# Designing a minibinder for an anti-sigma factor antagonist

The target is an anti-sigma factor antagonist from Actinomycetota.

Target sequence: MTPRARRMGPSRTAARRWSHRARPSDDVGGEMLEIQVEQSDDYTVCRPVGELDAYTVNQFRETLASFAGVPRLVIDLSLVPFMDSAGLGALIGGIRRARENDGEVAVACNRPTLTRLLHTTGFDRIVEVTETLDGAIDAVQAAGSPRD

Starting binder sequence: EDLLEEVLREEDIEVDPEDEEAFGDLMSGRKPKKKKISEKRLRKMIKNHLRVLFDDIIKNPEFKDFIINNVKVGEEIIKTYVKENQ

The two are predicted to dock like this:
Amino acid sequence: MTPRARRMGPSRTAARRWSHRARPSDDVGGEMLEIQVEQSDDYTVCRPVGELDAYTVNQFRETLASFAGVPRLVIDLSLVPFMDSAGLGALIGGIRRARENDGEVAVACNRPTLTRLLHTTGFDRIVEVTETLDGAIDAVQAAGSPRD
Amino acid sequence: EDLLEEVLREEDIEVDPEDEEAFGDLMSGRKPKKKKISEKRLRKMIKNHLRVLFDDIIKNPEFKDFIINNVKVGEEIIKTYVKENQ
Repeated sequence: MTPRARRMGPSRTAARRWSHRARPSDDVGGEMLEIQVEQSDDYTVCRPVGELDAYTVNQFRETLASFAGVPRLVIDLSLVPFMDSAGLGALIGGIRRARENDGEVAVACNRPTLTRLLHTTGFDRIVEVTETLDGAIDAVQAAGSPRD
Repeated sequence: EDLLEEVLREEDIEVDPEDEEAFGDLMSGRKPKKKKISEKRLRKMIKNHLRVLFDDIIKNPEFKDFIINNVKVGEEIIKTYVKENQ
């Protein structure tokens, strides 16, 4: 992720970072969800690629569980064209776990259909949802002031 | 019997993959593309999907209002859909 409007920040933090991921074609052949992960000292980004449904969601759920202890978690849904109730449940569970560990969490979602689903389910009242990845990163950084 | 009690009932459930798109459409306020659904099937579909949605948060009081609100939305969806398709 390119650095972004943070005055001190790591312009390196963000955009160019792509990949800590399990590729379905590379890894286990077919039923694995690709998940791009970016971890820095300041925040962690989890970015699933593809549909989140009952057939793919276990990997997403496990990846989110592995980040339950990180202080600032961003879940980027910009590469998710569709999510069913299992996918949304896994997302909620990941947010719950992060908060149980006093973590800050935000969601980036730029797809109107998915944003509407998050809004109508009331999801955006329990977690901040932003249009861009940089917005979600700013949100978790603002909530966790560095001068604590 | 109200939907909240049905959603909270302890039982094994399976969600039909064909119903997932219809559920998402209904929760987003859109018309499902699927054929007409009876009230009984619609209620079961919504109940089962809400159970899956709540699985990780059902016992967490921080999410109590979220759960109640979504059950309430589900009840309104059932009422509206049945009236519009009668």

All structures and binding changes here are computed predictions, not measurements.

## Helices 2 and 4 of the binder

Is S28P predicted to improve binding, or is it a liability? It is a liability. Binder S28, in helix 2, packs against target R116, but the proline mutant cannot be placed reliably on the target. Proline lacks a backbone NH and may distort the helix. The starting sequence remains the working design.

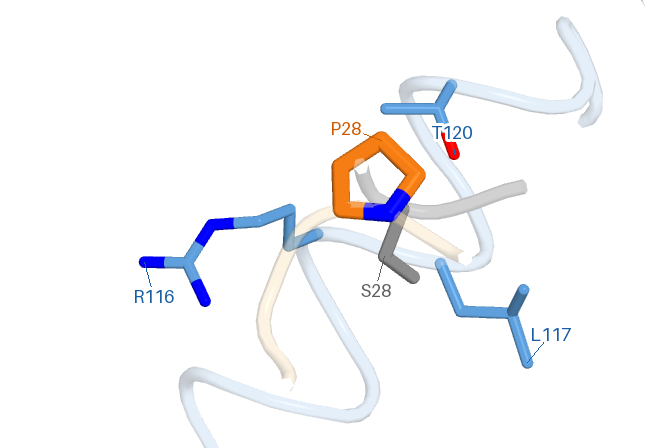
S28P overlaid on the earlier pose near target R116, L117 and T120, with the old side chain gray, the new one orange and target residues blue. In every panel, a dashed line is a polar contact in that particular model; the description keeps to bonds found in a majority of the models.

Does N70L reduce predicted binding? Yes, it does, and it is dropped. Binder N70, in helix 4, rests against target T121 and hydrogen-bonds to its backbone. Leucine is similar in size but its side chain cannot make that bond, which may be why the mutant finds no dependable pose.

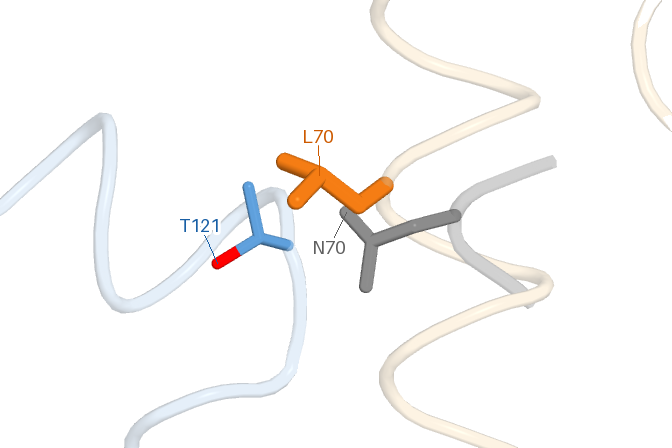
N70L beside target T121.

Does F66L make a better binder in the model? No, it is about the same. Binder F66, in helix 4, covers target I92, G122, F123 and I126. Leucine keeps only G122 and I126, while binder F54 picks up I92, perhaps compensating. This nonpolar patch seems to tolerate a smaller hydrophobic residue, but the working design keeps F66.

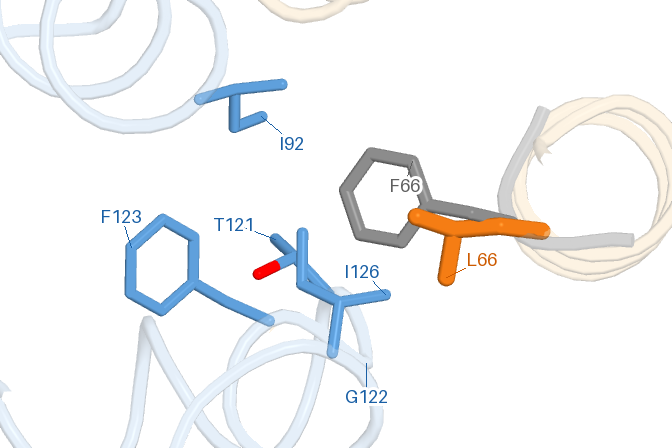
F66L among target I92, T121, G122, F123 and I126.

What is the predicted outcome of G24Y/N70K? A reduction in binding, so neither substitution is kept. Binder G24, in helix 2, only grazes target L117, and the mutant's placement is uncertain. Tyrosine may be too bulky there, or lysine may fail to reproduce the bond from binder N70 to target T121.

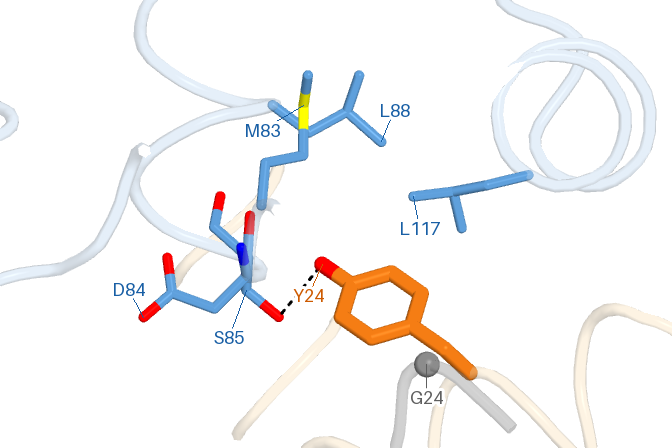
G24Y near target M83, D84, S85, L88 and L117.

## The loop after helix 3 and the flanking helices

Is I57Y/N69L expected to be a favorable change? No, it is unfavorable and is discarded. Binder I57, in the loop, lies against target I92 and R96, whereas binder N69 in helix 4 hardly reaches target T121. No reliable complex emerges. Crowding by tyrosine is plausible, though the two effects cannot be separated.

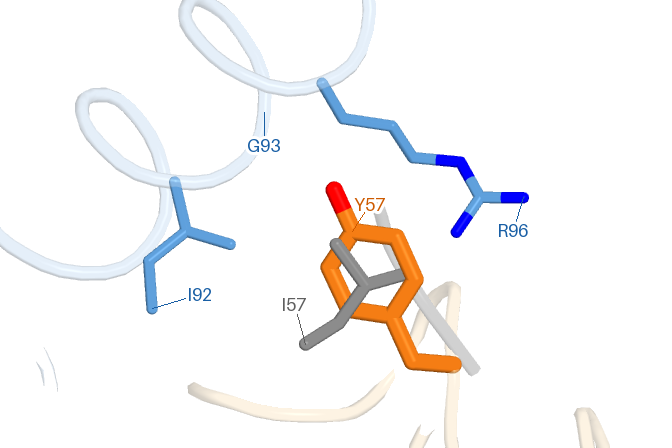
I57Y near target I92, G93 and R96.

Does D56I bring stronger predicted binding than the working design? No, binding weakens, so aspartate stays. Binder D56, in the loop, packs on target G93, makes a backbone hydrogen bond to R96 and forms a salt bridge with R97. The mutant has no well-defined pose, probably because isoleucine offers this basic surface no countercharge.

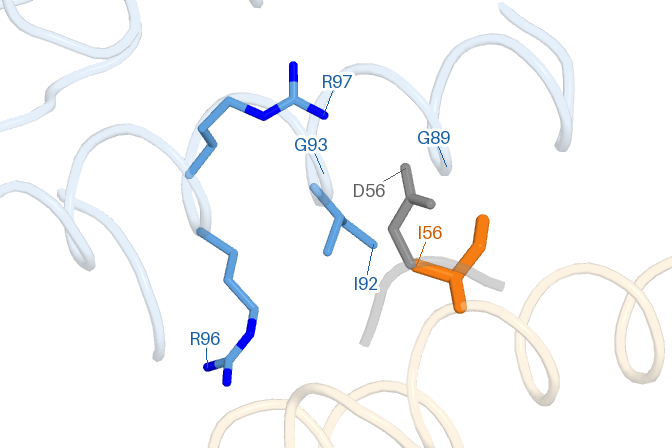
D56I near target G89, I92, G93, R96 and R97.

Does M27H/V52T improve modelled binding, or is it a liability? It is a liability and is set aside. The backbone of binder M27, in helix 2, hydrogen-bonds to target T120, and binder V52, in helix 3, meets target A86. Both substitutions make a hydrophobic position more polar, and either could explain why the mutant cannot be positioned with confidence.

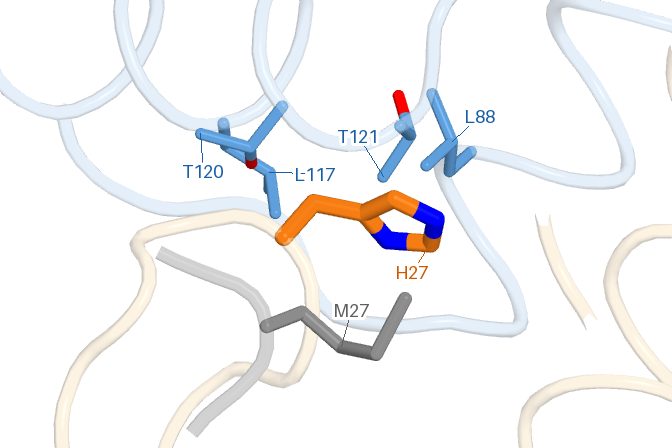
M27H overlaid on the earlier pose near target L88, L117, T120 and T121.

Is V52L/F66E predicted to reduce binding? Yes, and the working design is unchanged. The model settles on no clear arrangement. Glutamate at binder position 66 would put a charge on the nonpolar patch around target I92 and I126, where leucine is tolerated. That is a likely cost, although the larger residue at binder position 52 may also crowd target A86.

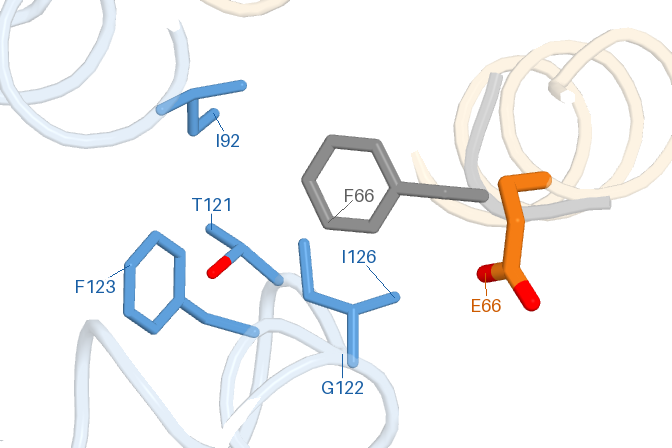
F66E overlaid on the earlier pose among target I92, T121, G122, F123 and I126.

Does F63M make a better predicted binder? No, a worse one, so phenylalanine stays. Binder F63, in the loop, packs against target I92, R96 and I126, while the mutant lacks a trustworthy pose. Methionine is also hydrophobic, which suggests that the ring's flat, rigid shape matters.

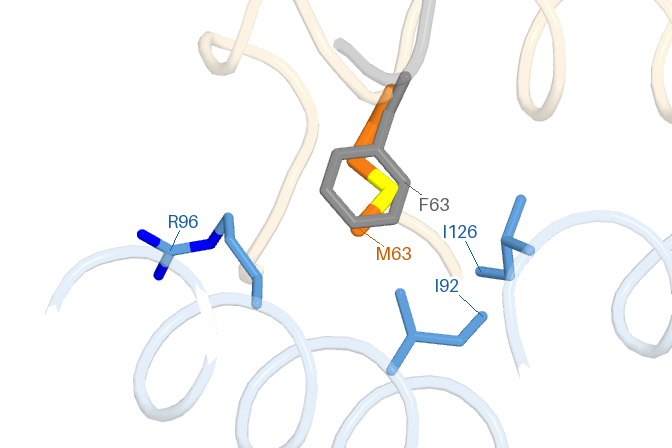
F63M beside target I92, R96 and I126.

## Helices 2 and 3 and the loop

What does E20L do to predicted binding? It improves it greatly. Binder E20, in helix 2, presses a negative charge against target D84. Leucine packs on target S85 instead, and relief of that repulsion probably explains much of the gain.

Elsewhere, binder R30 reaches target F82, binder H49 gains a hydrogen bond to target S85, and binder L53 trades target I92 for F123. Binder M27 loses its backbone bond to target T120. The E20L mutant becomes the working design.

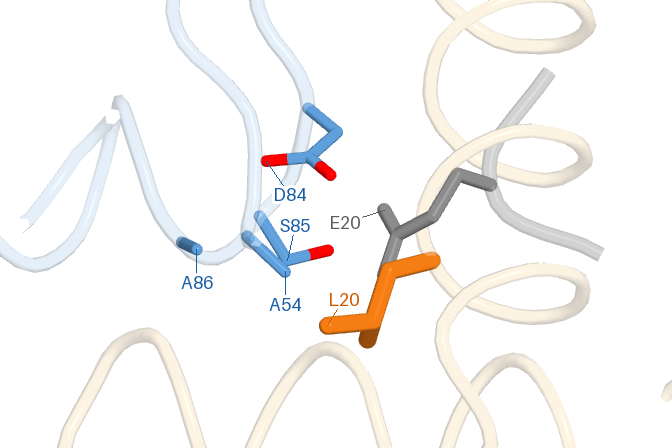
E20L near target A54, D84, S85 and A86.

Is L53Y a favorable change in the model? No, it is strongly unfavorable and is not kept. Binder L53, in helix 3, sits against target L88 and F123. Tyrosine brings a larger ring and a hydroxyl to this hydrophobic spot, which may explain why no convincing complex forms.

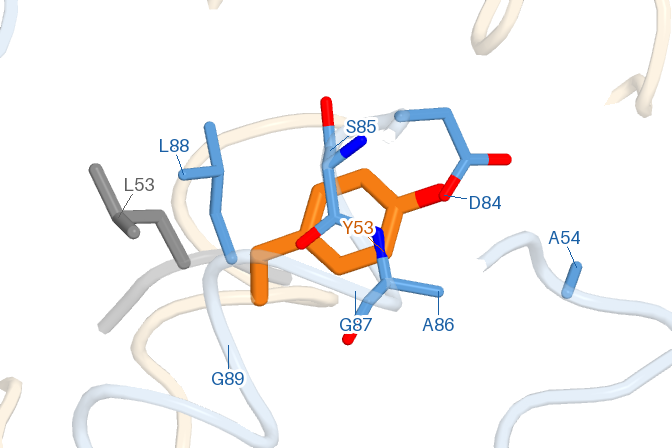
L53Y overlaid on the earlier pose near target A54 and D84 through G89.

Is D25V expected to bind more strongly than the working design? No, the two are about equal, and D25 stays. In binder helix 2, aspartate only brushes target F82, whereas valine packs against it. An extra hydrophobic contact does not necessarily bring a predicted gain.

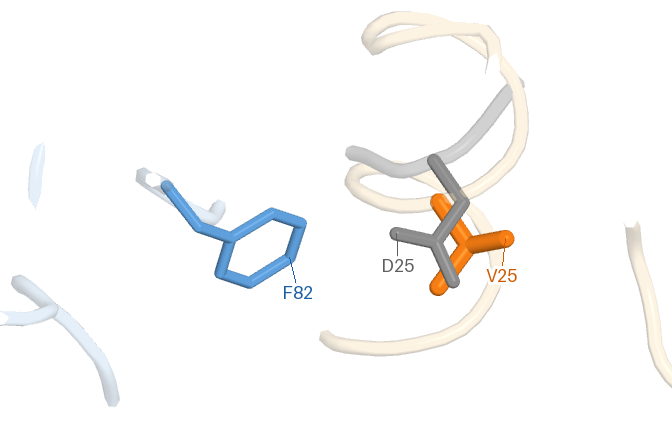
D25V beside target F82.

Does N60G improve predicted binding, or is it a liability? It is a liability, so asparagine is retained. Binder N60, in the loop, leans on target R96 and hydrogen-bonds to E100. Glycine makes no lasting contact and may loosen the loop. Binder L20 and L53 also lose packing, and new contacts from binder S28 and D56 apparently do not compensate.

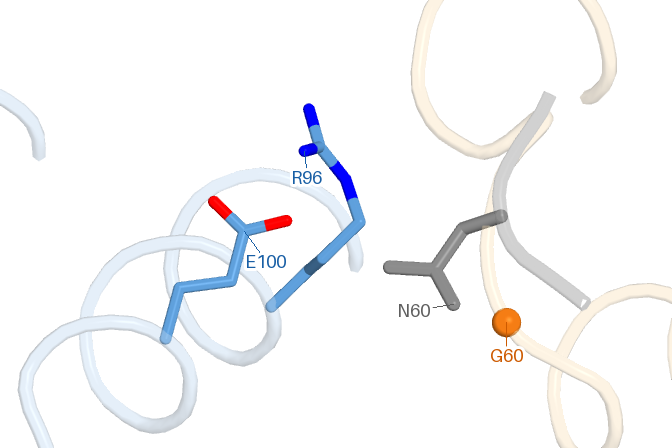
N60G near target R96 and E100.

Does L20R/L53G reduce modelled binding? Yes, sharply, and both substitutions are dropped. The mutant has no reliable placement. Glycine removes the side chain that meets target L88 and F123, and may weaken binder helix 3. Arginine replaces the leucine on target S85 and could in principle pair with target D84, but its own effect is unknown.

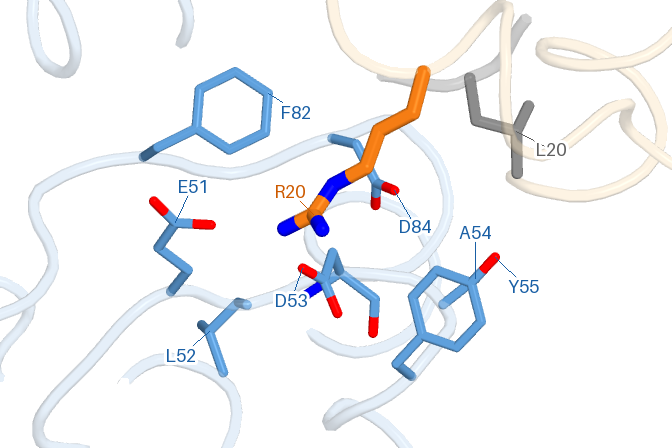
L20R overlaid on the earlier pose near target E51 through Y55, F82 and D84.

Is M27F/N69S predicted to make a better binder? No, a much worse one, leaving the working design as it is. Binder M27 now packs on target L117 and T120, while binder N69 has no consistent contact. The mutant's pose is unresolved. A rigid ring fitting poorly in place of methionine is the likelier cause, though this pair cannot establish it.

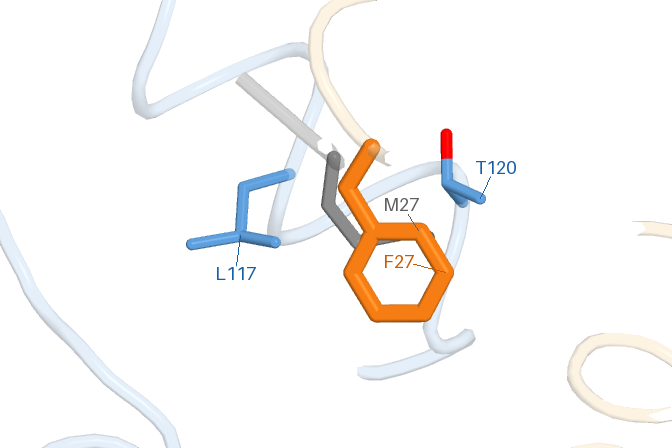
M27F overlaid on the earlier pose beside target L117 and T120.

## Helix 2 across target S85 and L117

What is the predicted effect of G24T/V73A? A large improvement in binding. Binder G24 barely reaches target F82 and M83. Threonine packs against target F82, D84 and L117, and hydrogen-bonds to S85, including its backbone. In helix 4, binder V73 only skims target T120, and alanine makes no regular contact.

Binder I13 and E14 also engage a target loop: I13 packs on W18 and pairs backbones with S19, and E14 rests on H20. Binder M27 loses target L117, and binder L53 and F66 lose target F123. The contacts point to threonine, but neither substitution is tested alone. Both join E20L in the working design.

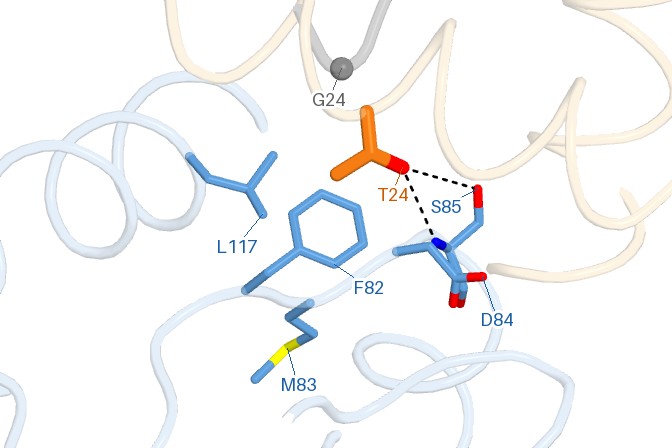
G24T among target F82, M83, D84, S85 and L117.

Is M27L/K64L predicted to be favorable? No, it is highly unfavorable and is discarded. Leucine at binder position 27 keeps methionine's packing and backbone bond with target T120 and adds L117. Binder position 64, in helix 4, has no stable contact either way. The notable loss is distant, as binder I13 and E14 let go of target W18, S19 and H20.

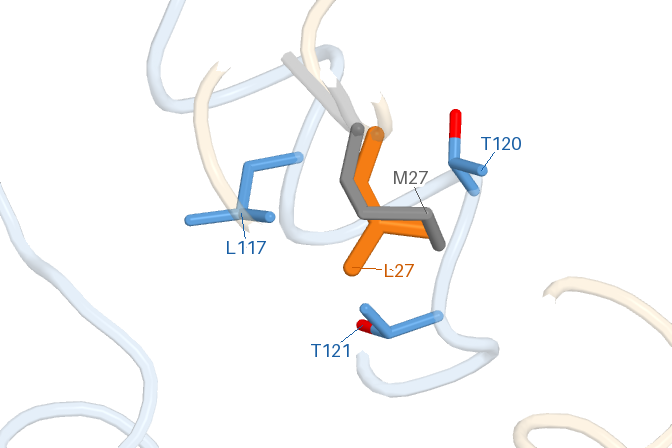
M27L beside target L117, T120 and T121.

Does T24L/I58E give stronger computed binding than the working design? No, binding weakens greatly, and neither is kept. Leucine at binder position 24 retains target D84 and L117 but loses F82 and the hydrogen bonds to S85. In the binder's loop, I58 has no persistent contact, while E58 forms a salt bridge with target R96. The binder shifts and its contacts with target W18 through H20 disappear. Losing the hydroxyl is a plausible cause, but the glutamate may contribute.

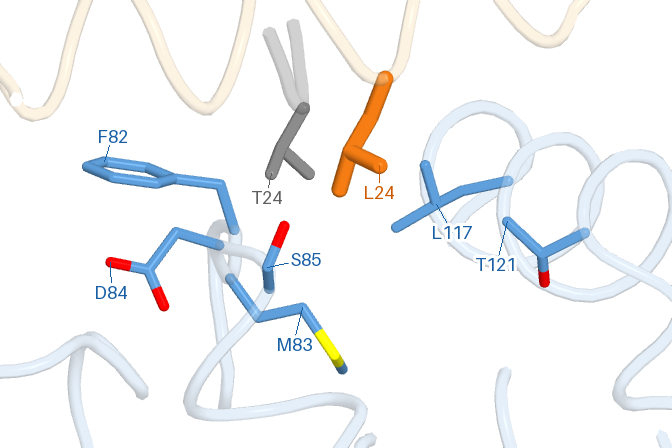
T24L among target F82, M83, D84, S85, L117 and T121.

Does M27L alone improve predicted binding, or is it a liability? It is a major liability, so K64L is not needed to produce the earlier drop. Leucine again keeps target T120 and adds L117. Binder F66 regains target F123, and binder N69 bonds to the backbone of target T120 and T121, yet the contacts with target W18 through H20 again vanish. Local contacts do not explain the loss, though leucine's branching may subtly reseat the helix. Methionine stays.

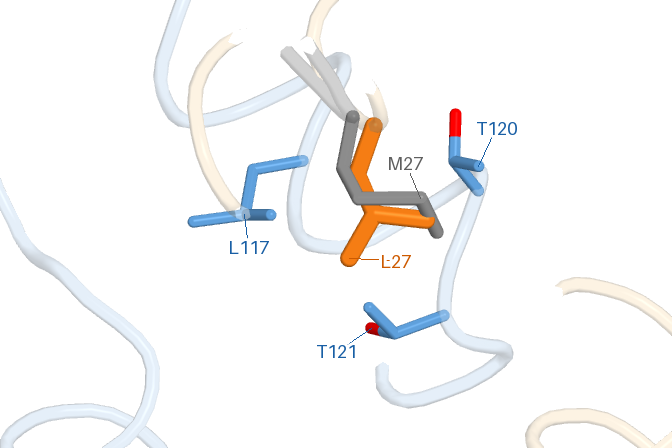
The single substitution M27L beside target L117, T120 and T121.

## What the target wants from a binder

The best design is E20L/G24T/V73A, predicted to bind far better than the starting sequence.

Final binder sequence: EDLLEEVLREEDIEVDPEDLEAFTDLMSGRKPKKKKISEKRLRKMIKNHLRVLFDDIIKNPEFKDFIINNVKAGEEIIKTYVKENQ

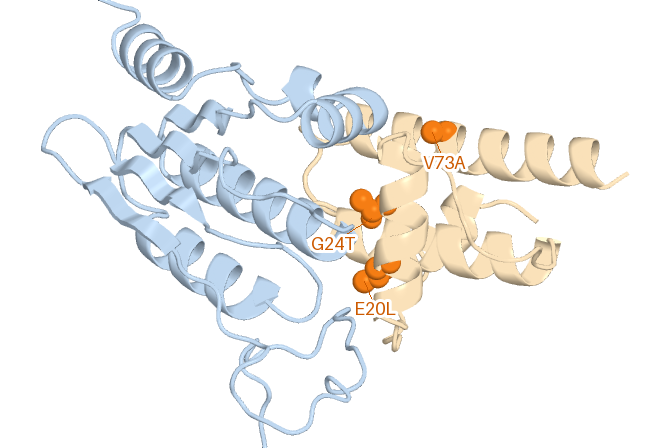
The final complex, with the target pale blue, the binder pale orange and side chains that differ from the start as orange spheres.

Near target D84 and S85, the predictions favor leucine over an acid at binder position 20 and, with less certainty, a small hydrogen-bonding threonine at 24. They favor flexible methionine at binder position 27 beside target T120, leucine at 53 against target L88, and an aromatic ring at 63 against target I92 and I126. Binder position 66 accepts phenylalanine or leucine.

The favored polar anchors are binder D56 with target R97, binder N60 with target E100, and binder N70 with the backbone of target T121. Contacts from binder I13 and E14 to target W18 through H20 accompany the strongest predicted binding.

The predictions argue against like charges beside target D84, proline at binder position 28, tyrosine at 53, and removing the polar anchors. Extra contacts alone are a poor guide, since even the conservative M27L adds some while greatly weakening predicted binding.